# Shaping a minibinder for a DUF4145 domain-containing protein

A leucine on one helix of the target, a DUF4145 domain-containing protein, sits amid a cluster of binder side chains. This walk-through follows substitutions in an 82-residue minibinder built around that spot. All structures and outcomes here are predictions from a model, and none has been checked by experiment.

Target sequence: MKPQKEHSIRAYELLYDLEHALKKIITLTLPLQIKQDPTYSNLVNIIILNNLIPLNQDQLHHLTQTKVTRNQVCHMKPVIKEDIDNLRKVYSLAENVLMKLEHKDEMRKASRKQAYRKRVDNERRFGS

Starting binder: MEKMYEVAMFDGDDSITYEVTEEFLKKIAENFQGYIDPETNKYYSKDGELLNENDYEFVGVEIYDEDGKLIKKRLFAVKKKQ

Predicted structure:
């Protein structure tokens, strides 16, 4: 396979996963109502402004650069290895945040379910 | 109900509007990285240093209260690759 075609396919795969991760991070952290279907650029800007992924300045640059890479892929323009490496770094950061958020969410749901069951059991035992 | 603010973000032709609580609005304020001088149209950091527009990508932010009144107009800037 030609390196340029391989890079574009790999970038598309990473961007697909990254966009999904960013959407889930936003959904799990912000009490917001979005009236539009957000673009990828919208998702990135929301993440940055609300500090939903803790980023140093280099990582902030890397995340912002993914907007450029996405436009290149969508317009069938060349994508270089540095762009792929950047996508991998950003996805890893997003995935780490998402995994922690999903774990917290699962524990919160489990805790509420246990509290409800204890409340129901107490009502049965005391009958009032 | 908890008081909600409307945040509008602008990035070239892209825009998005969403609502946030006051708690998140305070966090957003910590992330503002500069402002635009309306008289000169030059971009400055929050420390007052002049920013080179060729070195940064800018995102505009407008914040509205429940009545639709604009209460804050800011920007943040992300350093471009050199």
């Amino acid at each position: 396979m030609k390196p340029q075609k391989e890079h574009s396919i790999r970038a598309y795969e990473l961007l697909y996963d990254l966009e999904h991760a960013l959407k889930k991070i936003i959904t799990l952290t912000l009490p917001l109502q979005i009236k539009q279907d957000p673009t990828y650029s919208n998702l990135v800007n929301i993440i940055i402004l609300n500090n939903l992924i803790p980023l140093n300045q280099d990582q902030l640059h890397h995340l912002t650069q993914t907007k450029v890479t996405r436009n290149q892929v969508c317009h069938m323009k060349p994508v270089i290895k540095e762009d792929i490496d950047n996508l991998r770094k950003v996805y890893s950061l997003a995935e780490n945040v998402l995994m922690k958020l999903e774990h917290k969410d699962e524990m919160r749901k489990a805790s509420r379910k246990q509290a409800y069951r204890k409340r129901v059991d107490n009502e049965r035992r005391f009958g009032s | 109900m908890e008081k909600m603010y409307e945040v509008a973000m602008f990035d070239g032709d892209d825009s998005i509007t969403y609502e946030v609580t006051e708690e998140f609005l305070k966090k957003i304020a910590e992330n503002f990285q500069g402002y635009i001088d309306p008289e000169t149209n030059k971009y400055y950091s929050k420390d007052g240093e002049l920013l080179n527009e060729n070195d940064y990508e800018f995102v505009g932010v407008e914040i509205y209260d429940e009545d639709g009144k604009l209460i804050k107009k800011r920007l943040f800037a992300v350093k471009k690759k050199q």

The leucine is the target's Leu49, touched by binder residues Met9, Ile28, Asn31, Phe32, Val61 and Phe76. Nearby, binder Asp11 hydrogen-bonds to target Ser41 and Asn45 and forms a salt bridge with target Lys67. Each trial makes a substitution in the template, the best design so far, and is compared with it.

## Trial 1: Ile28 to Leu

The predicted outcome of Ile28 to Leu is a loss of binding to the target. Both side chains pack from the binder's first helix against target Leu49 and Asn50, so the contacts do not explain the loss. The template keeps Ile28.

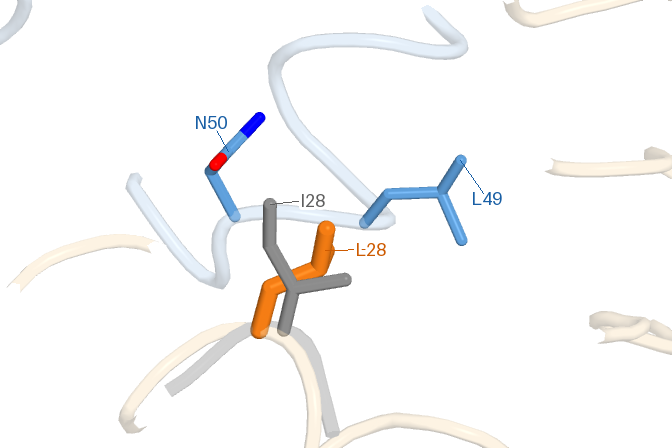
Ile28 to Leu beside target Leu49 and Asn50, with the old side chain gray, the new one orange and target residues blue. In every panel, a dashed line is a polar contact in that particular model; the text counts only contacts that most of the models share.

## Trial 2: Val7 to Arg

For Val7 to Arg, predicted binding is much lower. Valine, on the binder's first strand, only grazes target Leu49, and the variant has no reliable bound arrangement. A long, charged side chain probably fits poorly beside this hydrophobic cluster. Val7 stays.

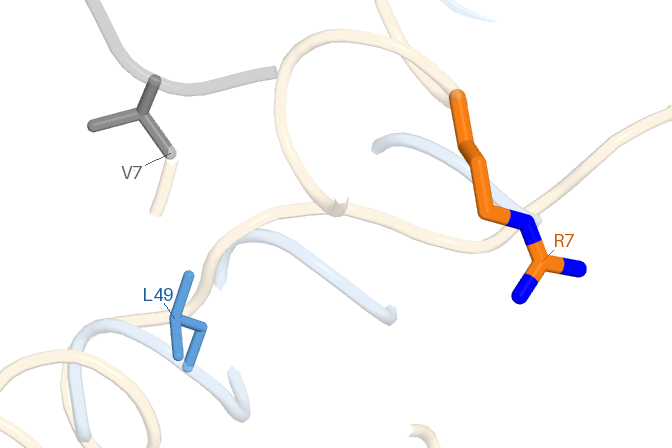
Val7 to Arg near target Leu49, laid onto the earlier design's pose.

## Trial 3: Met9 to Trp

With Met9 changed to Trp, the design is expected to be a far inferior binder. Methionine reaches from the first strand to target Asn45, Ile46 and Leu49. With tryptophan the model cannot place the binder convincingly, perhaps because rigid rings crowd a space that suits a flexible chain. Met9 stays.

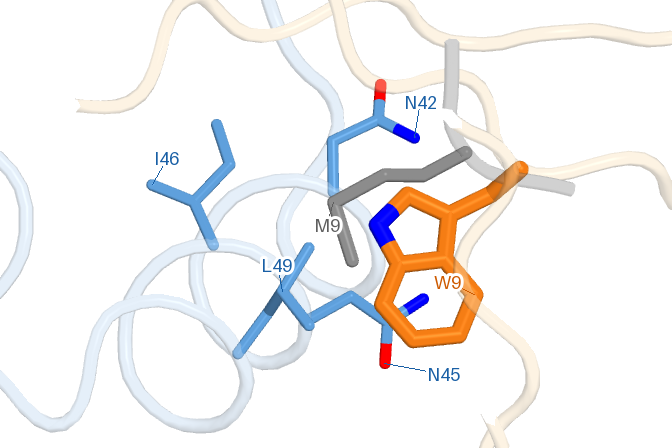
Met9 to Trp near target Asn45, Ile46 and Leu49, laid onto the earlier design's pose.

## Trial 4: Val59 to Leu

Changing Val59 to Leu is predicted to reduce affinity sharply. Valine, on the binder's fifth strand, rests against target Asn45, while the variant yields no trustworthy complex. The space may be too tight for a longer side chain. Val59 stays.

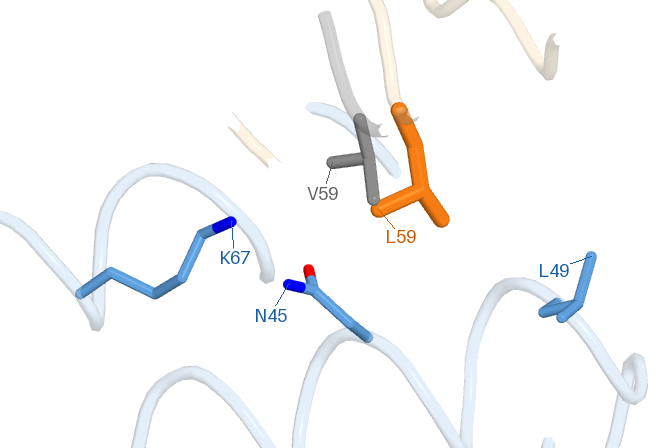
Val59 to Leu with target Asn45, Leu49 and Lys67.

## Trial 5: Phe32 to Leu

The computed outcome of Phe32 to Leu is a gain in binding. This binder loop position packs against target Leu49 before and after. The smaller, nonaromatic side chain may nestle more comfortably, though the contacts alone do not show why. Leu32 enters the template.

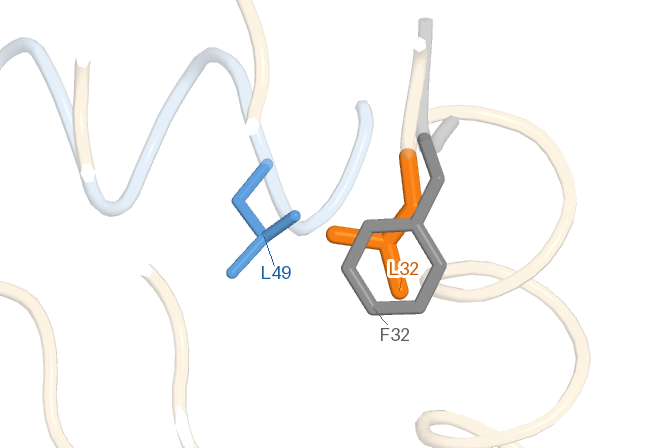
Phe32 to Leu beside target Leu49.

## Trial 6: Met9 to Gln

For Met9 to Gln, modelled binding is about steady. Glutamine keeps methionine's contacts with target Asn45, Ile46 and Leu49. Set beside the tryptophan result, this suggests that a slender, flexible shape matters more here than hydrophobicity. The template retains Met9.

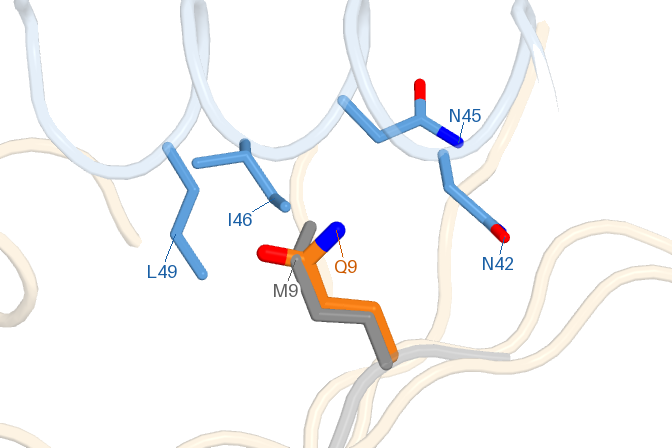
Met9 to Gln with target Asn45, Ile46 and Leu49.

## Trial 7: Asn31 to Thr

With Asn31 replaced by Thr, the design is predicted to be a superior binder. In the template, this first-helix asparagine hydrogen-bonds to the backbone of target Ile48 and Leu49 and packs on Leu49. Threonine keeps the bond to Leu49 and packs on both residues, while binder Tyr18 shifts from target Leu32 to Leu30. Pairing a hydroxyl with a methyl group plausibly suits a spot where exposed backbone adjoins hydrophobic side chains. Thr31 is carried forward.

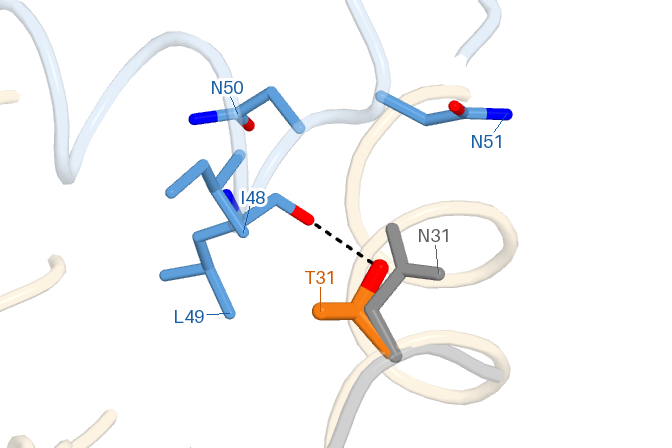
Asn31 to Thr with target Ile48, Leu49 and Asn50.

## Trial 8: Ile16 to Val

Changing Ile16 to Val is expected to reduce affinity greatly. From the binder's second strand, isoleucine touches target Ile34, Pro38 and Asn42. Valine keeps Asn42 and picks up Ile46 but loses Ile34 and Pro38, suggesting that it is too short to reach that target loop. Ile16 stays.

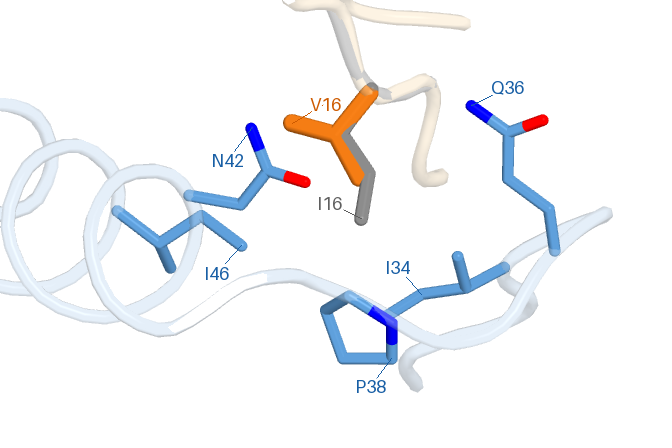
Ile16 to Val with target Ile34, Pro38, Asn42 and Ile46.

## Trial 9: Asp14 to Leu

The predicted outcome of Asp14 to Leu is a large loss of binding. Aspartate, on the second strand, hydrogen-bonds to target Thr39 and Asn42 and packs on Thr39. Leucine's side chain cannot form such bonds, which may be why no dependable complex emerges. Asp14 stays.

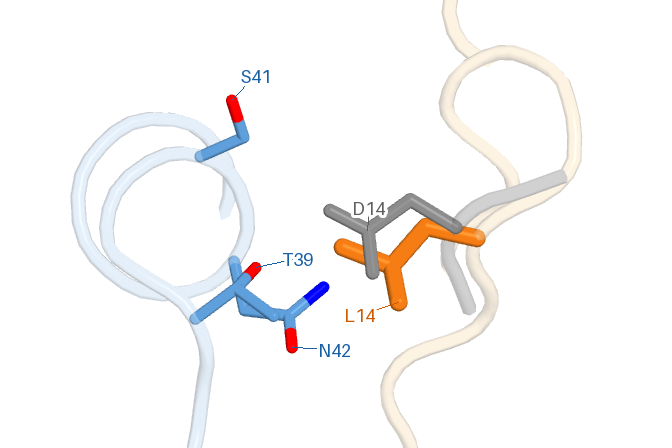
Asp14 to Leu near target Thr39, Ser41 and Asn42, laid onto the earlier design's pose.

## Trial 10: Lys80 to Gln

For Lys80 to Gln, computed binding is essentially steady. Lysine, in a loop near the binder's C-terminus, just brushes target His61, and glutamine makes no lasting contact. The position appears peripheral, and the template keeps Lys80.

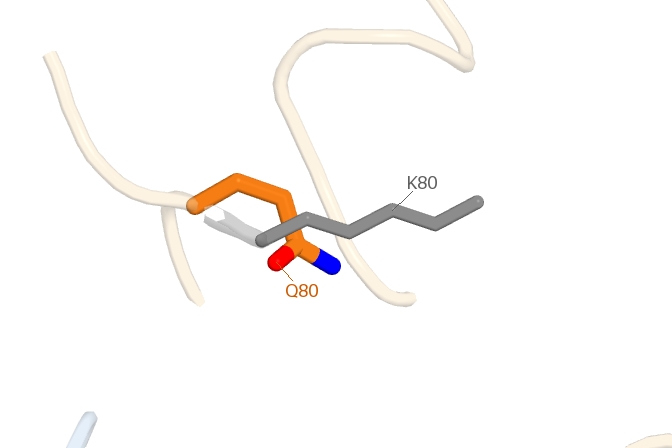
Lys80 to Gln, with no target residue close enough to be drawn.

## Trial 11: Glu19 to Pro

With Glu19 changed to Pro, the design is modelled as a roughly equivalent binder. Both residues pack from the second strand against target Leu32. Binder Ser15 gains a backbone hydrogen bond to target Gln36, which binder Ile16 now touches, while binder Asp14 loses its bond to target Thr39. These shifts may offset one another. Glu19 stays.

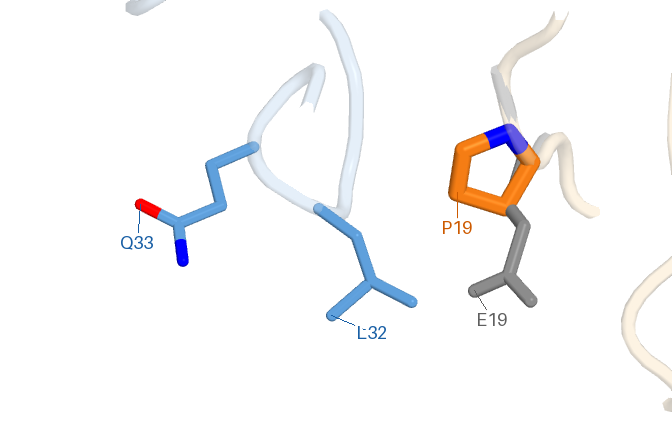
Glu19 to Pro beside target Leu32 and Gln33.

## Trial 12: Val59 to Ser

Changing Val59 to Ser is predicted to reduce affinity. Serine only skims target Asn45, where valine packs, and a new contact between binder Tyr18 and target Leu32 does not compensate. Since leucine also fares badly, the space seems to need filling without crowding. Val59 stays.

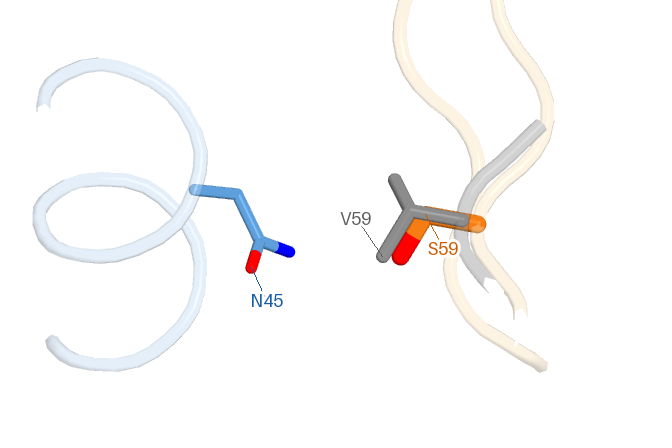
Val59 to Ser beside target Asn45.

## Trial 13: Phe76 to Gly

The modelled outcome of Phe76 to Gly is a severe loss of binding. The ring, on the binder's sixth strand, covers target Asn45, Ile48 and Leu49. Without it there is no reliable bound arrangement, probably because glycine leaves a cavity and may also loosen the strand. Phe76 stays.

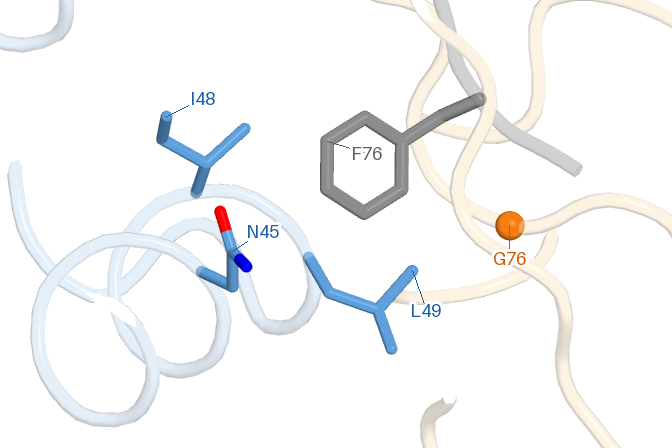
Phe76 to Gly with target Asn45, Ile48 and Leu49.

## Trial 14: Glu19 to Gln

For Glu19 to Gln, predicted binding holds about steady. Glutamine gives up the packing on target Leu32 and grazes target Pro31, while binder Lys27 gains contact with target Asn50. Together with the proline result, this suggests that glutamate's charge contributes little. Glu19 stays.

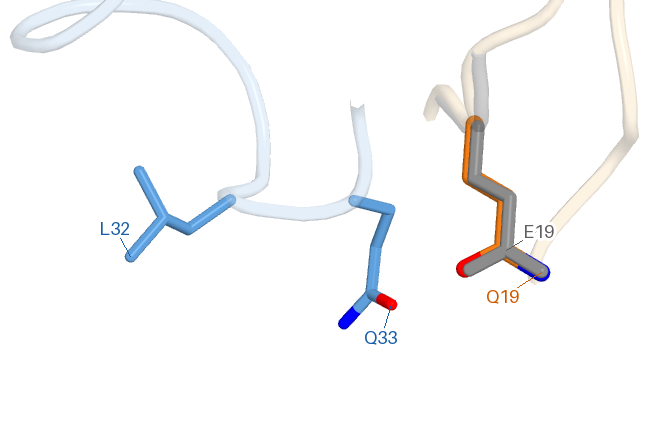
Glu19 to Gln beside target Leu32 and Gln33.

## Trial 15: Ile16 to Tyr

With Ile16 replaced by Tyr, the design is expected to be a comparable binder. Tyrosine loses target Ile34 but keeps Pro38 and Asn42, adds packing on Gln36 and Ile46, and hydrogen-bonds to the Gln36 backbone. Binder Tyr18 also picks up target Leu32. Unlike valine, tyrosine still reaches the target loop, which may be what counts. The template keeps Ile16.

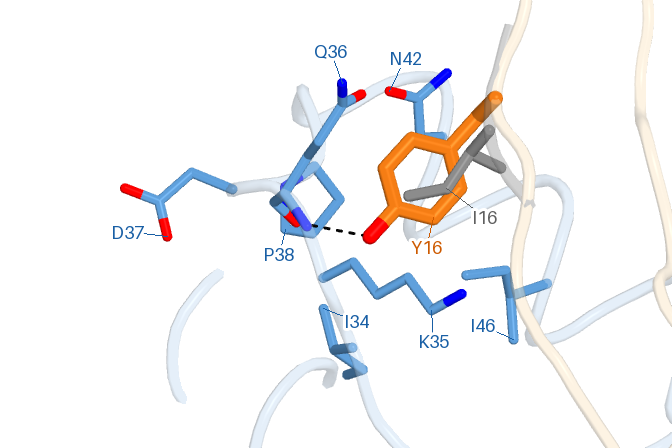
Ile16 to Tyr with target Ile34, Gln36, Pro38, Asn42 and Ile46.

## Trial 16: Val59 to His

Changing Val59 to His is predicted to cut affinity steeply. Histidine trades valine's packing on target Asn45 for glancing contact with Asn45 and Lys67. Binder Tyr18 gains packing on target Asn50, but binder Asp11 loses its salt bridge to target Lys67. Like leucine, histidine seems too bulky here. Val59 stays.

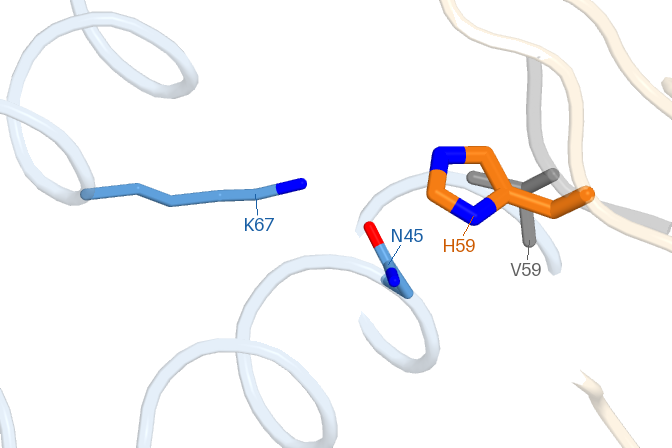
Val59 to His with target Asn45 and Lys67.

## Trial 17: Asp14 to Gln

The computed outcome of Asp14 to Gln is a major loss of binding. Aspartate bonds to target Thr39 and Asn42, whereas the glutamine variant cannot be placed with confidence. Polarity alone is apparently insufficient, and both this and the leucine result point to aspartate's short reach, its charge, or both. Asp14 stays.

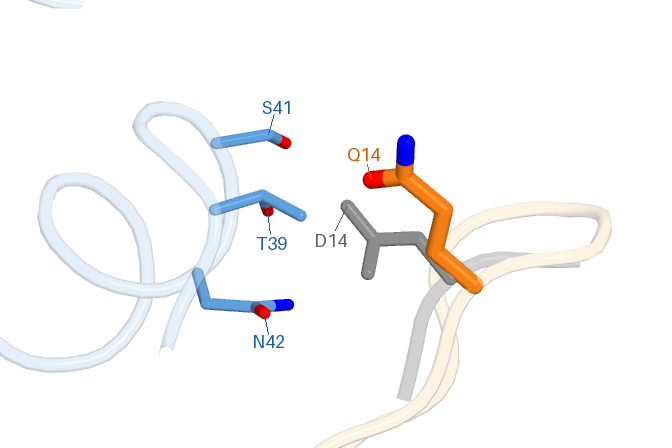
Asp14 to Gln with target Thr39, Ser41 and Asn42.

## Trial 18: Tyr18 to Phe

For Tyr18 to Phe, modelled binding is lower. Tyrosine, on the second strand, packs on target Leu30 and Ile46 and hydrogen-bonds to Asn50. Phenylalanine lacks that bond and packs on target Leu32 and Ile46. Binder Asp14 also loses its bond to target Thr39, and binder Val61 its contact with target Leu49. The hydroxyl probably helps hold the ring in place. Tyr18 stays.

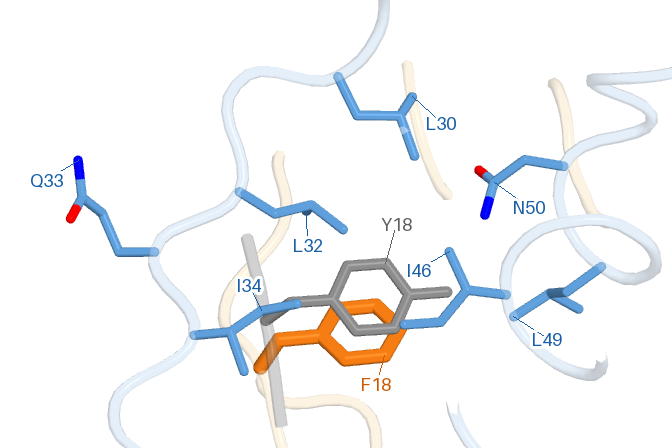
Tyr18 to Phe with target Leu30, Leu32, Ile46 and Asn50.

## Trial 19: Glu57 to Phe

With Glu57 changed to Phe, the design is predicted to be a superior binder. Glutamate, on the fifth strand, makes only faint contact with target Lys67. Phenylalanine packs on target Thr64 and Val68, likely exchanging a marginal polar contact for the burial of nonpolar surface. Phe57 joins the template.

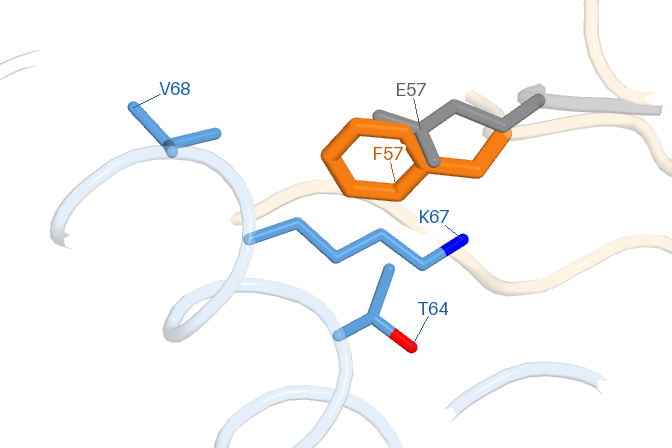
Glu57 to Phe with target Thr64, Lys67 and Val68.

## The resulting design

The best design combines Phe32 to Leu, Asn31 to Thr and Glu57 to Phe. It is predicted to bind far better than the starting binder, and its interface is modelled with confidence.

Final binder: MEKMYEVAMFDGDDSITYEVTEEFLKKIAETLQGYIDPETNKYYSKDGELLNENDYFFVGVEIYDEDGKLIKKRLFAVKKKQ

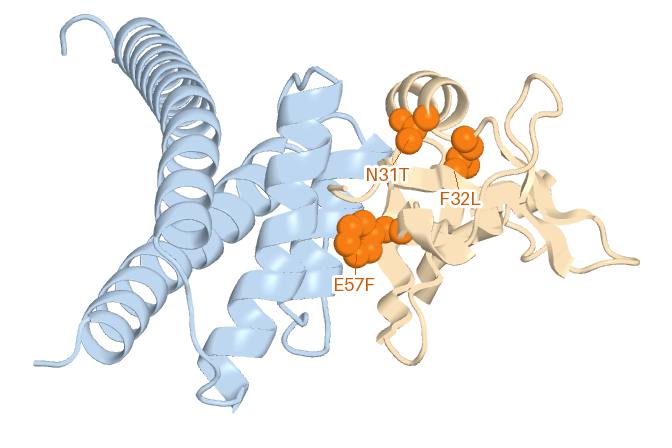
The final complex, with the target pale blue, the binder pale orange and the side chains that differ from the start as orange spheres.

## What this target wants from a binder

The predictions favor close, mostly hydrophobic packing around target Leu49 and its neighbors Asn45, Ile46 and Ile48. On the binder, that means isoleucine at 28, threonine at 31, leucine at 32, phenylalanine at 76, a slender methionine or glutamine at 9, and valine at 59, where both larger and smaller replacements fare worse.

Around this core, they favor binder Asp14 facing target Thr39 and Asn42, a residue at 16 long enough to reach target Pro38, Tyr18 bonding to target Asn50, and phenylalanine at 57 against target Thr64 and Val68. Binder Asp11 retains its salt bridge with target Lys67 in the final model, although it is never varied. Binder positions 19 and 80 tolerate the substitutions tried.

The predictions argue against arginine at binder position 7, extra bulk at 9 or 59, shortening the side chains at 16 or 76, and giving up the aspartate at 14 or the hydroxyl at 18.